An arginine on a short helix, with a leucine right beside it, is our landmark on this target, an NR LBD domain-containing protein from Rhabditida. The sequence used may be just one domain of it.

Target sequence: MGREKDVSTRLIRPTIPEFDISRLLLFVERWDPDWEHDASIKIFDEGIAQYMLTDIESHYKYMAALILSKPSLRCRLVDKEPDDILDAEGNRITLVRRFRPAFV

Starting nanobody (VHH): QVQLVESGGGLVQPGGRLRLSCAASGFSISNQIVQWYRQSPGTERELVAAIVVEDGFGDYGDSVKGRFTISRDNAKTTVYLEMNSLKPEDTATYYCSAEYRGTQYWGRGTQVTVSS

Backbone model:
Amino acid sequence: MGREKDVSTRLIRPTIPEFDISRLLLFVERWDPDWEHDASIKIFDEGIAQYMLTDIESHYKYMAALILSKPSLRCRLVDKEPDDILDAEGNRITLVRRFRPAFV
Amino acid sequence: QVQLVESGGGLVQPGGRLRLSCAASGFSISNQIVQWYRQSPGTERELVAAIVVEDGFGDYGDSVKGRFTISRDNAKTTVYLEMNSLKPEDTATYYCSAEYRGTQYWGRGTQVTVSS
Repeated sequence: MGREKDVSTRLIRPTIPEFDISRLLLFVERWDPDWEHDASIKIFDEGIAQYMLTDIESHYKYMAALILSKPSLRCRLVDKEPDDILDAEGNRITLVRRFRPAFV
Repeated sequence: QVQLVESGGGLVQPGGRLRLSCAASGFSISNQIVQWYRQSPGTERELVAAIVVEDGFGDYGDSVKGRFTISRDNAKTTVYLEMNSLKPEDTATYYCSAEYRGTQYWGRGTQVTVSS
């Protein structure tokens, strides 16, 4: 298992609770085709078929990729689960952990 | 009624092969992520493999990578787990699972026994 992995966008989960719409639209408008393949999007493996995004820039690239209907992304797999991330102003954002199996 | 049904389990010798199937009733799996789990007595369920059914993208646990293959049929109504080079440690009850409308559903399981 290398440091980079092709991952279905269906298996990647955002971990910040809110997005700045203007910034998101800028990432869509200025989409760089290299972002799909250059492993600049960073993920942490939470388990099979569950990958959390680890930083703000990766979130905006990922969300832009979803808007542009990219089915998969070449991502960088980081070894350490992130605790918190910083926004553009340096404020801490508590990460949202979302996988919880439910039974009926 | 939403239900997942596994089949294809059985008794096999070490080095053998089995193919498990998972089918849904009450909903379509064509847009879902389908997961295979396994559990031996006294252990927690272990996620073995998962597939994004729509595009066929599969992912695997380290203990089965290279030996197991997850797939689906062309109609996207059935998910398969092909198990090759089976080992005694693969002995477990195998469950398929999928999330539907926010709820995780499980099949009743199919037993796989690998014994010399």

Residues are numbered sequentially along each chain, without an antibody scheme. Every structure and every effect on binding you will meet came from computational prediction, with no laboratory test behind it.

That arginine was the target's R10. In the starting model it formed a salt bridge with the binder's E54 and a backbone hydrogen bond with N31. Binder V52 rested against R10 and its neighbour L11, and I33 also touched L11. Binder F57 lay along the target's D6, V7 and S8 and reached L11, while binder D59 paired with target K5 and hydrogen-bonded to Y51. From the framework, L47 met target I48, and W106 met target F103.

A script chose the edits, all in the binder. Each step was made on the best design so far, which I'll call the baseline, and compared with it.

## Step 1: Q32R

Binding-wise, the Q32R variant was predicted to be impaired. Q32, in CDR1, had only grazed the target's R10, and with arginine there the model could not place the binder reliably. A positive charge so near R10 may have been repelled. The starting design remained the baseline.

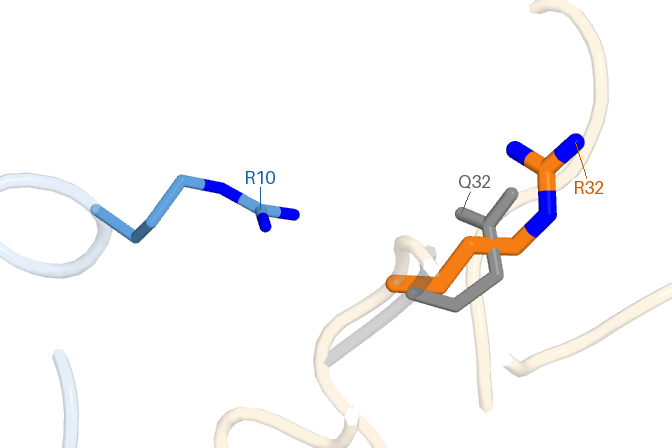
Q32R laid onto the earlier pose near target R10, with the old side chain gray, the new one orange and target residues blue, as in all close-ups. These views use one predicted model apiece and draw its polar contacts as dashes; a bond that most other predictions lack is treated as absent in the text.

## Step 2: V52I and G102S

V52I with G102S left the binder's predicted hold on the target looser. V52, in CDR2, had nestled against target R10 and L11, while G102, in CDR3, had no lasting contact. The variant's position was uncertain. Isoleucine may have crowded a snug spot, but losing glycine's flexibility could also have mattered. Neither edit was kept.

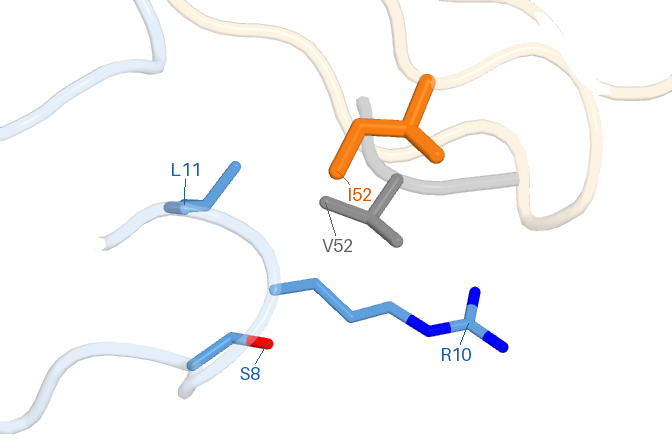
V52I with target S8, R10 and L11.

## Step 3: Q32S

When Q32S was introduced into the baseline, predicted binding was essentially unchanged. Serine gave up the faint contact with target R10, which suggests that glutamine had contributed little. The baseline kept Q32.

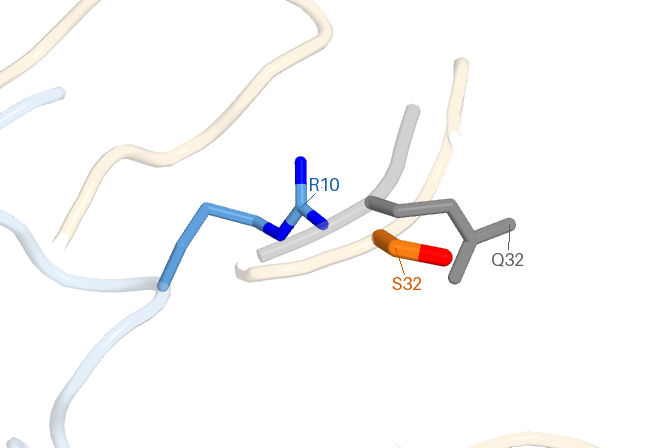
Q32S beside target R10.

## Step 4: D59M and Q104L

In terms of predicted binding, D59M with Q104L was a step backward. D59, in CDR2, had bridged to target K5 and hydrogen-bonded to Y51, whereas Q104, in CDR3, had merely brushed target F103. No dependable pose emerged. Methionine can replace neither of aspartate's polar interactions, making it the likelier cause, though the edits were not separated. Both were dropped.

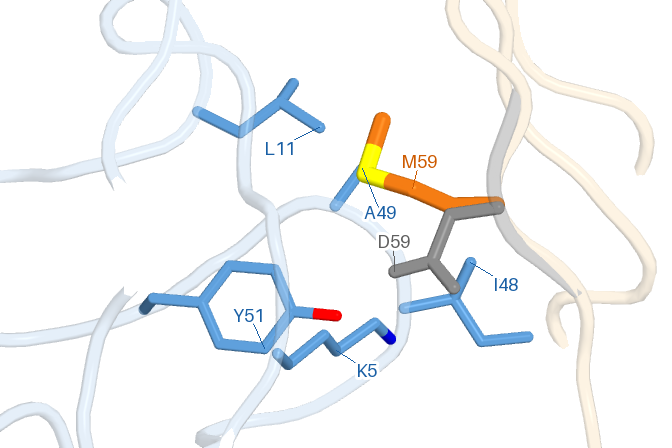
D59M laid onto the earlier pose, with target K5, L11, I48, A49 and Y51.

## Step 5: F57W

Binding-wise, the F57W variant was predicted to be improved. This CDR2 position kept its contacts with target D6, V7 and S8, and exchanged L11 for S72. Tryptophan's broader ring plausibly covered more of the strand surface. F57W entered the baseline, where binder D59 now also touched target L11 and I48 and hydrogen-bonded to the backbone of A49.

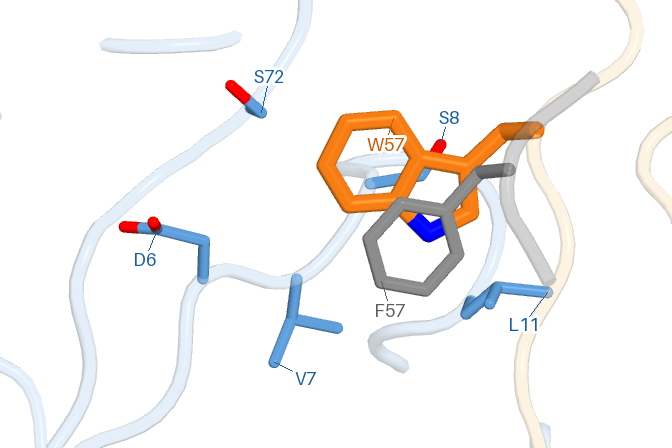
F57W with target D6, V7, S8, L11 and S72.

## Step 6: W57A and D59E

W57A with D59E left the predicted hold far looser, and the binder had no convincing placement. Alanine removed the ring that had covered target D6 to S8. Glutamate kept the negative charge that had paired with K5, but on a longer arm, perhaps misaligning the bonds to Y51 and A49. Either could explain the loss, and both were discarded.

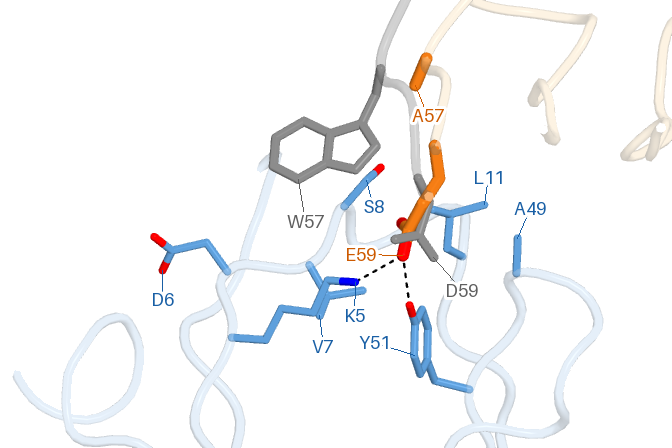
W57A and D59E with target K5, D6, V7, S8, L11, A49 and Y51.

## Step 7: I33L and D59S

When I33L and D59S were introduced, predicted binding was greatly weakened. I33, in CDR1, had leaned on target L11, and leucine offered similar bulk in a different shape. Serine at 59 lacked the charge for the salt bridge to target K5. The model settled on no trustworthy arrangement, and we cannot divide the blame. The baseline stood.

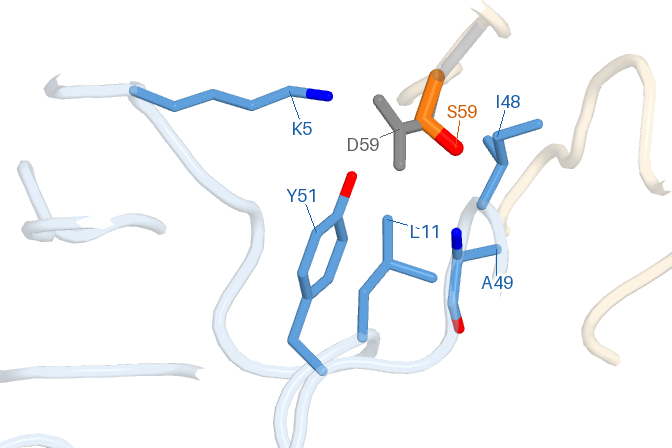
D59S laid onto the earlier pose, with target K5, L11, I48, A49 and Y51.

## Step 8: N31S

In terms of predicted binding, N31S was neither a gain nor a loss. Serine preserved this CDR1 position's hydrogen bond to target R10. The bond ran through the backbone, which probably explains why the side chain could change. N31 stayed.

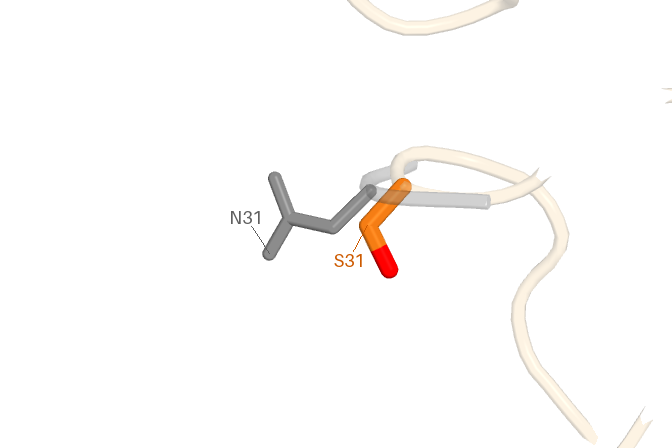
N31S, with no target residue close enough to be drawn.

## Step 9: N31G and V52L

Binding-wise, the variant with N31G and V52L was predicted to be severely impaired. Both positions had contacted target R10, and the new complex was too uncertain to interpret. Glycine may have loosened CDR1, or leucine may have fitted poorly where valine met R10 and L11. Both pairs that enlarged V52 had now lost ground, although neither isolated it. These edits were set aside.

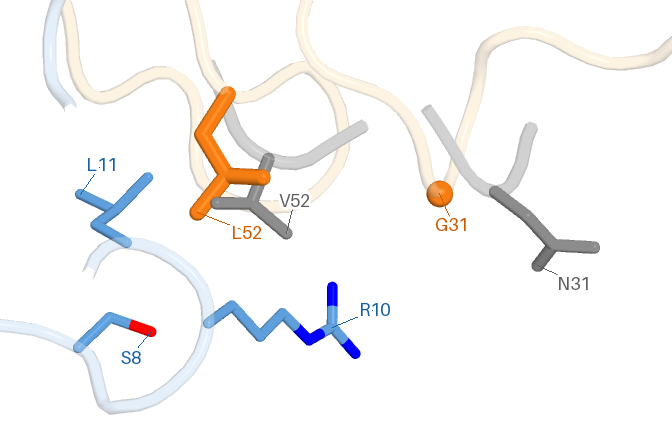
N31G and V52L with target S8, R10 and L11.

## Step 10: D59N

D59N left the predicted hold far looser. Here we have a clean comparison, because asparagine has nearly aspartate's shape and can still hydrogen-bond, but is neutral. Where aspartate had linked target K5, Y51 and A49, the variant found no reliable pose. I infer that the charge facing K5 mattered greatly, which also fits the losses with methionine and serine. D59 was retained.

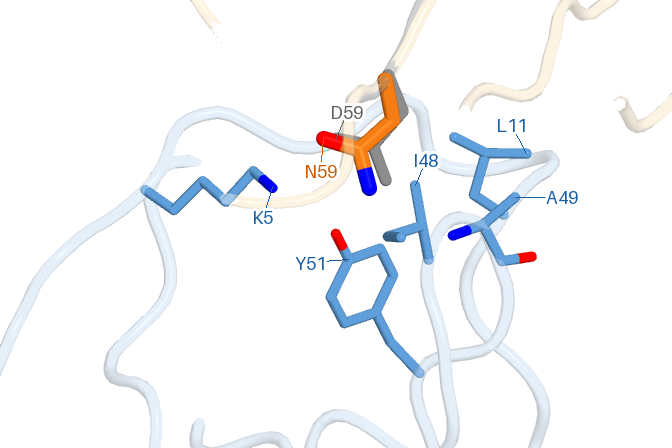
D59N laid onto the earlier pose, with target K5, L11, I48, A49 and Y51.

## Step 11: E54Q

When E54Q was introduced, predicted binding was sharply weakened. E54, in CDR2, had made the salt bridge with target R10, and with its neutral counterpart the binder could not be confidently positioned. Again an amide failed to stand in for an acid, suggesting a second charge anchor. The baseline kept E54.

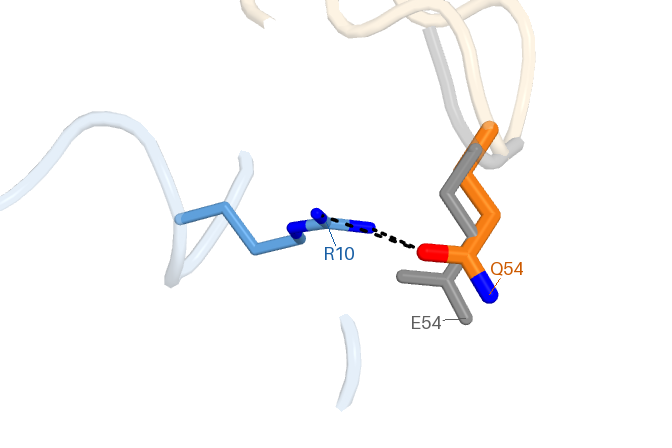
E54Q with target R10.

## Step 12: W57F and G102D

In terms of predicted binding, W57F with G102D was a setback. The first edit withdrew the tryptophan that had reached target S72, and the second put an acid at a position without stable contacts. The resulting pose was doubtful. Undoing the earlier gain at 57 could account for the decline, leaving the effect of G102D unknown. Neither was carried forward.

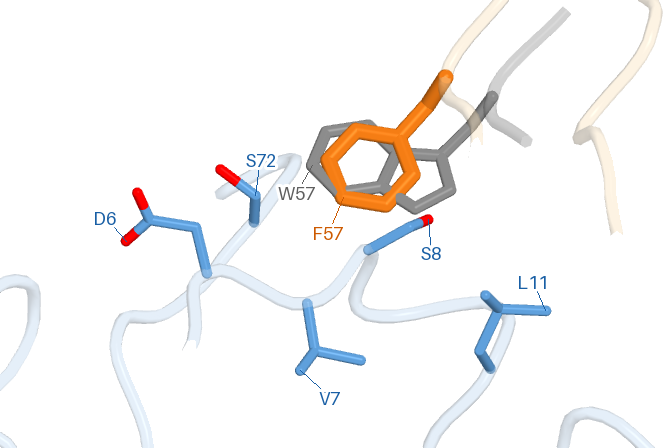
W57F with target D6, V7, S8, L11 and S72.

## Step 13: E99W and Q104E

Binding-wise, the variant with E99W and Q104E was predicted to be badly impaired. Neither CDR3 residue had a persistent target contact in the baseline, and the variant gave no credible pose, so the contacts don't explain this result. The baseline was unchanged.

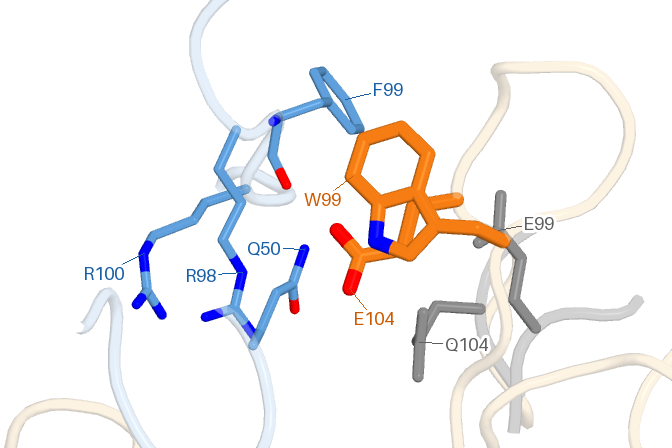
E99W and Q104E with target Q50, R98, F99 and R100.

## Step 14: Q32N and I33M

Q32N with I33M left the predicted hold much looser, with no well-defined placement. Q32 had made no consistent contact in this baseline, while I33 had rested on target L11. Since position 32 had tolerated serine, I suspect the swap of branched isoleucine for flexible methionine, but it was not tested alone. Both edits were rejected.

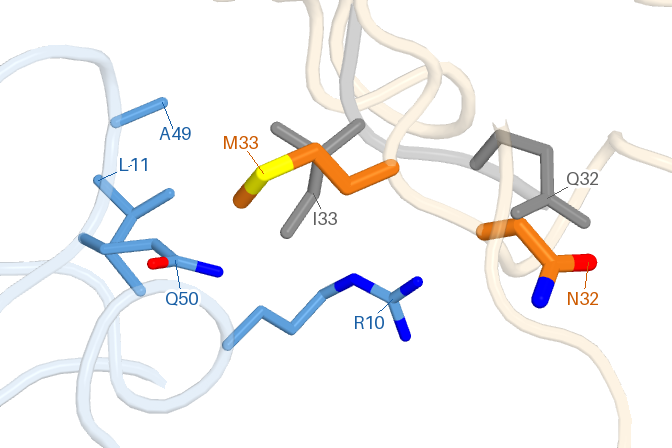
Q32N and I33M with target R10, L11, A49 and Q50.

## Step 15: Q32E and Q104E

When Q32E and Q104E were introduced, predicted binding was improved. Neither glutamine had held a regular contact. Now E32 lightly touched target R10, E104 lay against target P101, and the binder's Q35 gained a hydrogen bond to the backbone of target I48.

An acid near R10 may be favorable, mirroring the loss with arginine at 32, but neither edit can take sole credit. Notice that Q104E had also been in step 13, which hints that E99W was the trouble there. Both glutamates joined the baseline.

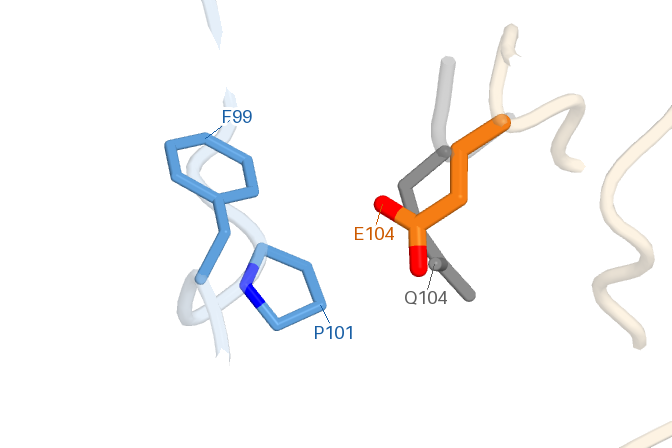
Q104E with target F99 and P101.

## Step 16: Q35R

In terms of predicted binding, Q35R was a large improvement. Glutamine at this CDR1 position had hydrogen-bonded to the backbone of target I48, and arginine bonded to the backbones of both I48 and A49. Its long side chain, tipped with hydrogen-bond donors, seems well suited to the carbonyl oxygens of a loop. Binder D59 also gained packing against A49, while E104 lost its contact with P101, apparently an affordable loss. Q35R was carried forward.

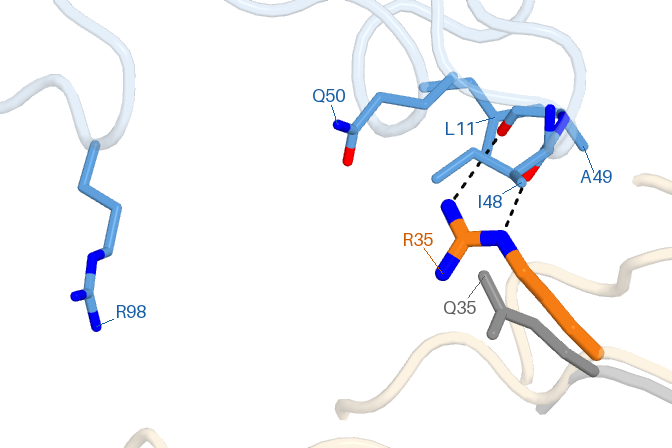
Q35R with target L11, I48, A49, Q50 and R98.

## Step 17: A50V and V52A

Binding-wise, the variant with A50V and V52A was predicted to be heavily impaired. In CDR2, A50 had just skimmed target A49, and V52 had sat against R10 and L11. The model could no longer dock the binder with confidence. Added bulk at 50 may have crowded the loop, or alanine at 52 may have left a gap. Neither edit was adopted.

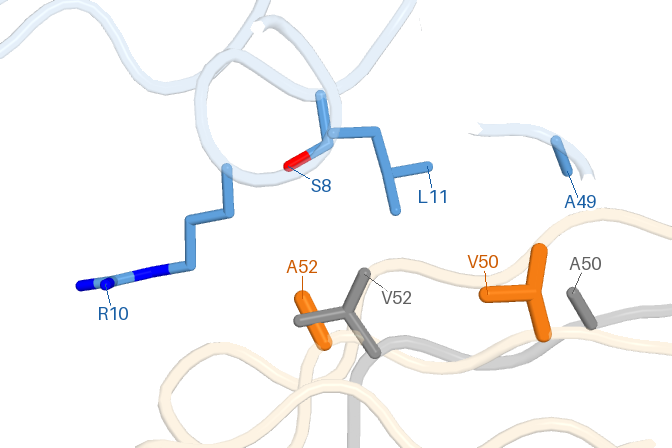
A50V and V52A with target S8, R10, L11 and A49.

## What this target wants

The best design came from step 16 and carried Q32E, Q35R, F57W and Q104E. Its modelled interface was confident, and its predicted binding was far better than at the start.

Final sequence: QVQLVESGGGLVQPGGRLRLSCAASGFSISNEIVRWYRQSPGTERELVAAIVVEDGWGDYGDSVKGRFTISRDNAKTTVYLEMNSLKPEDTATYYCSAEYRGTEYWGRGTQVTVSS

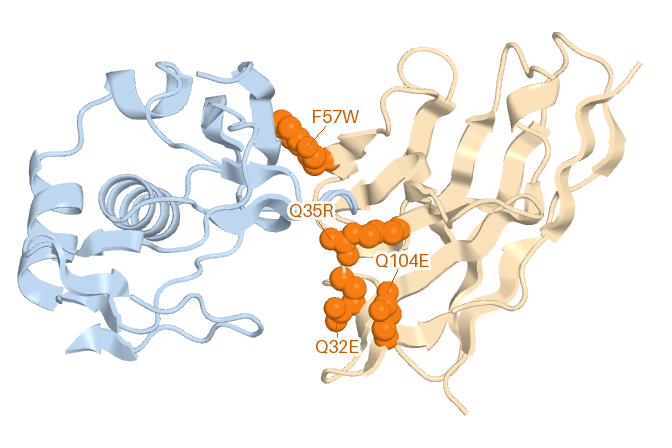
The whole final complex, with the target pale blue, the binder pale orange and side chains that differ from the start as orange spheres.

So what should you take away? The predictions favored acids at binder positions 54 and 59, facing target R10 and K5, with aspartate at 59 also bonding to Y51. They favored tryptophan at 57 across target D6 to S8 and S72, and arginine at 35 bonding to the backbone of I48 and A49, where binder L47 also packed.

Around target L11, they favored keeping the compact, branched I33 and V52, although those were only changed in paired edits. Position 31 bonded through its backbone and accepted serine. The glutamates at 32 and 104 helped as a pair, but neither made a firm contact in the final model. That model also left binder K65 close to target K5, a like-charge pairing that no step tested.

The predictions argued against neutralizing either anchoring acid, shrinking the ring at 57 or placing arginine at 32 beside target R10, and more tentatively against reshaping the side chains that meet L11.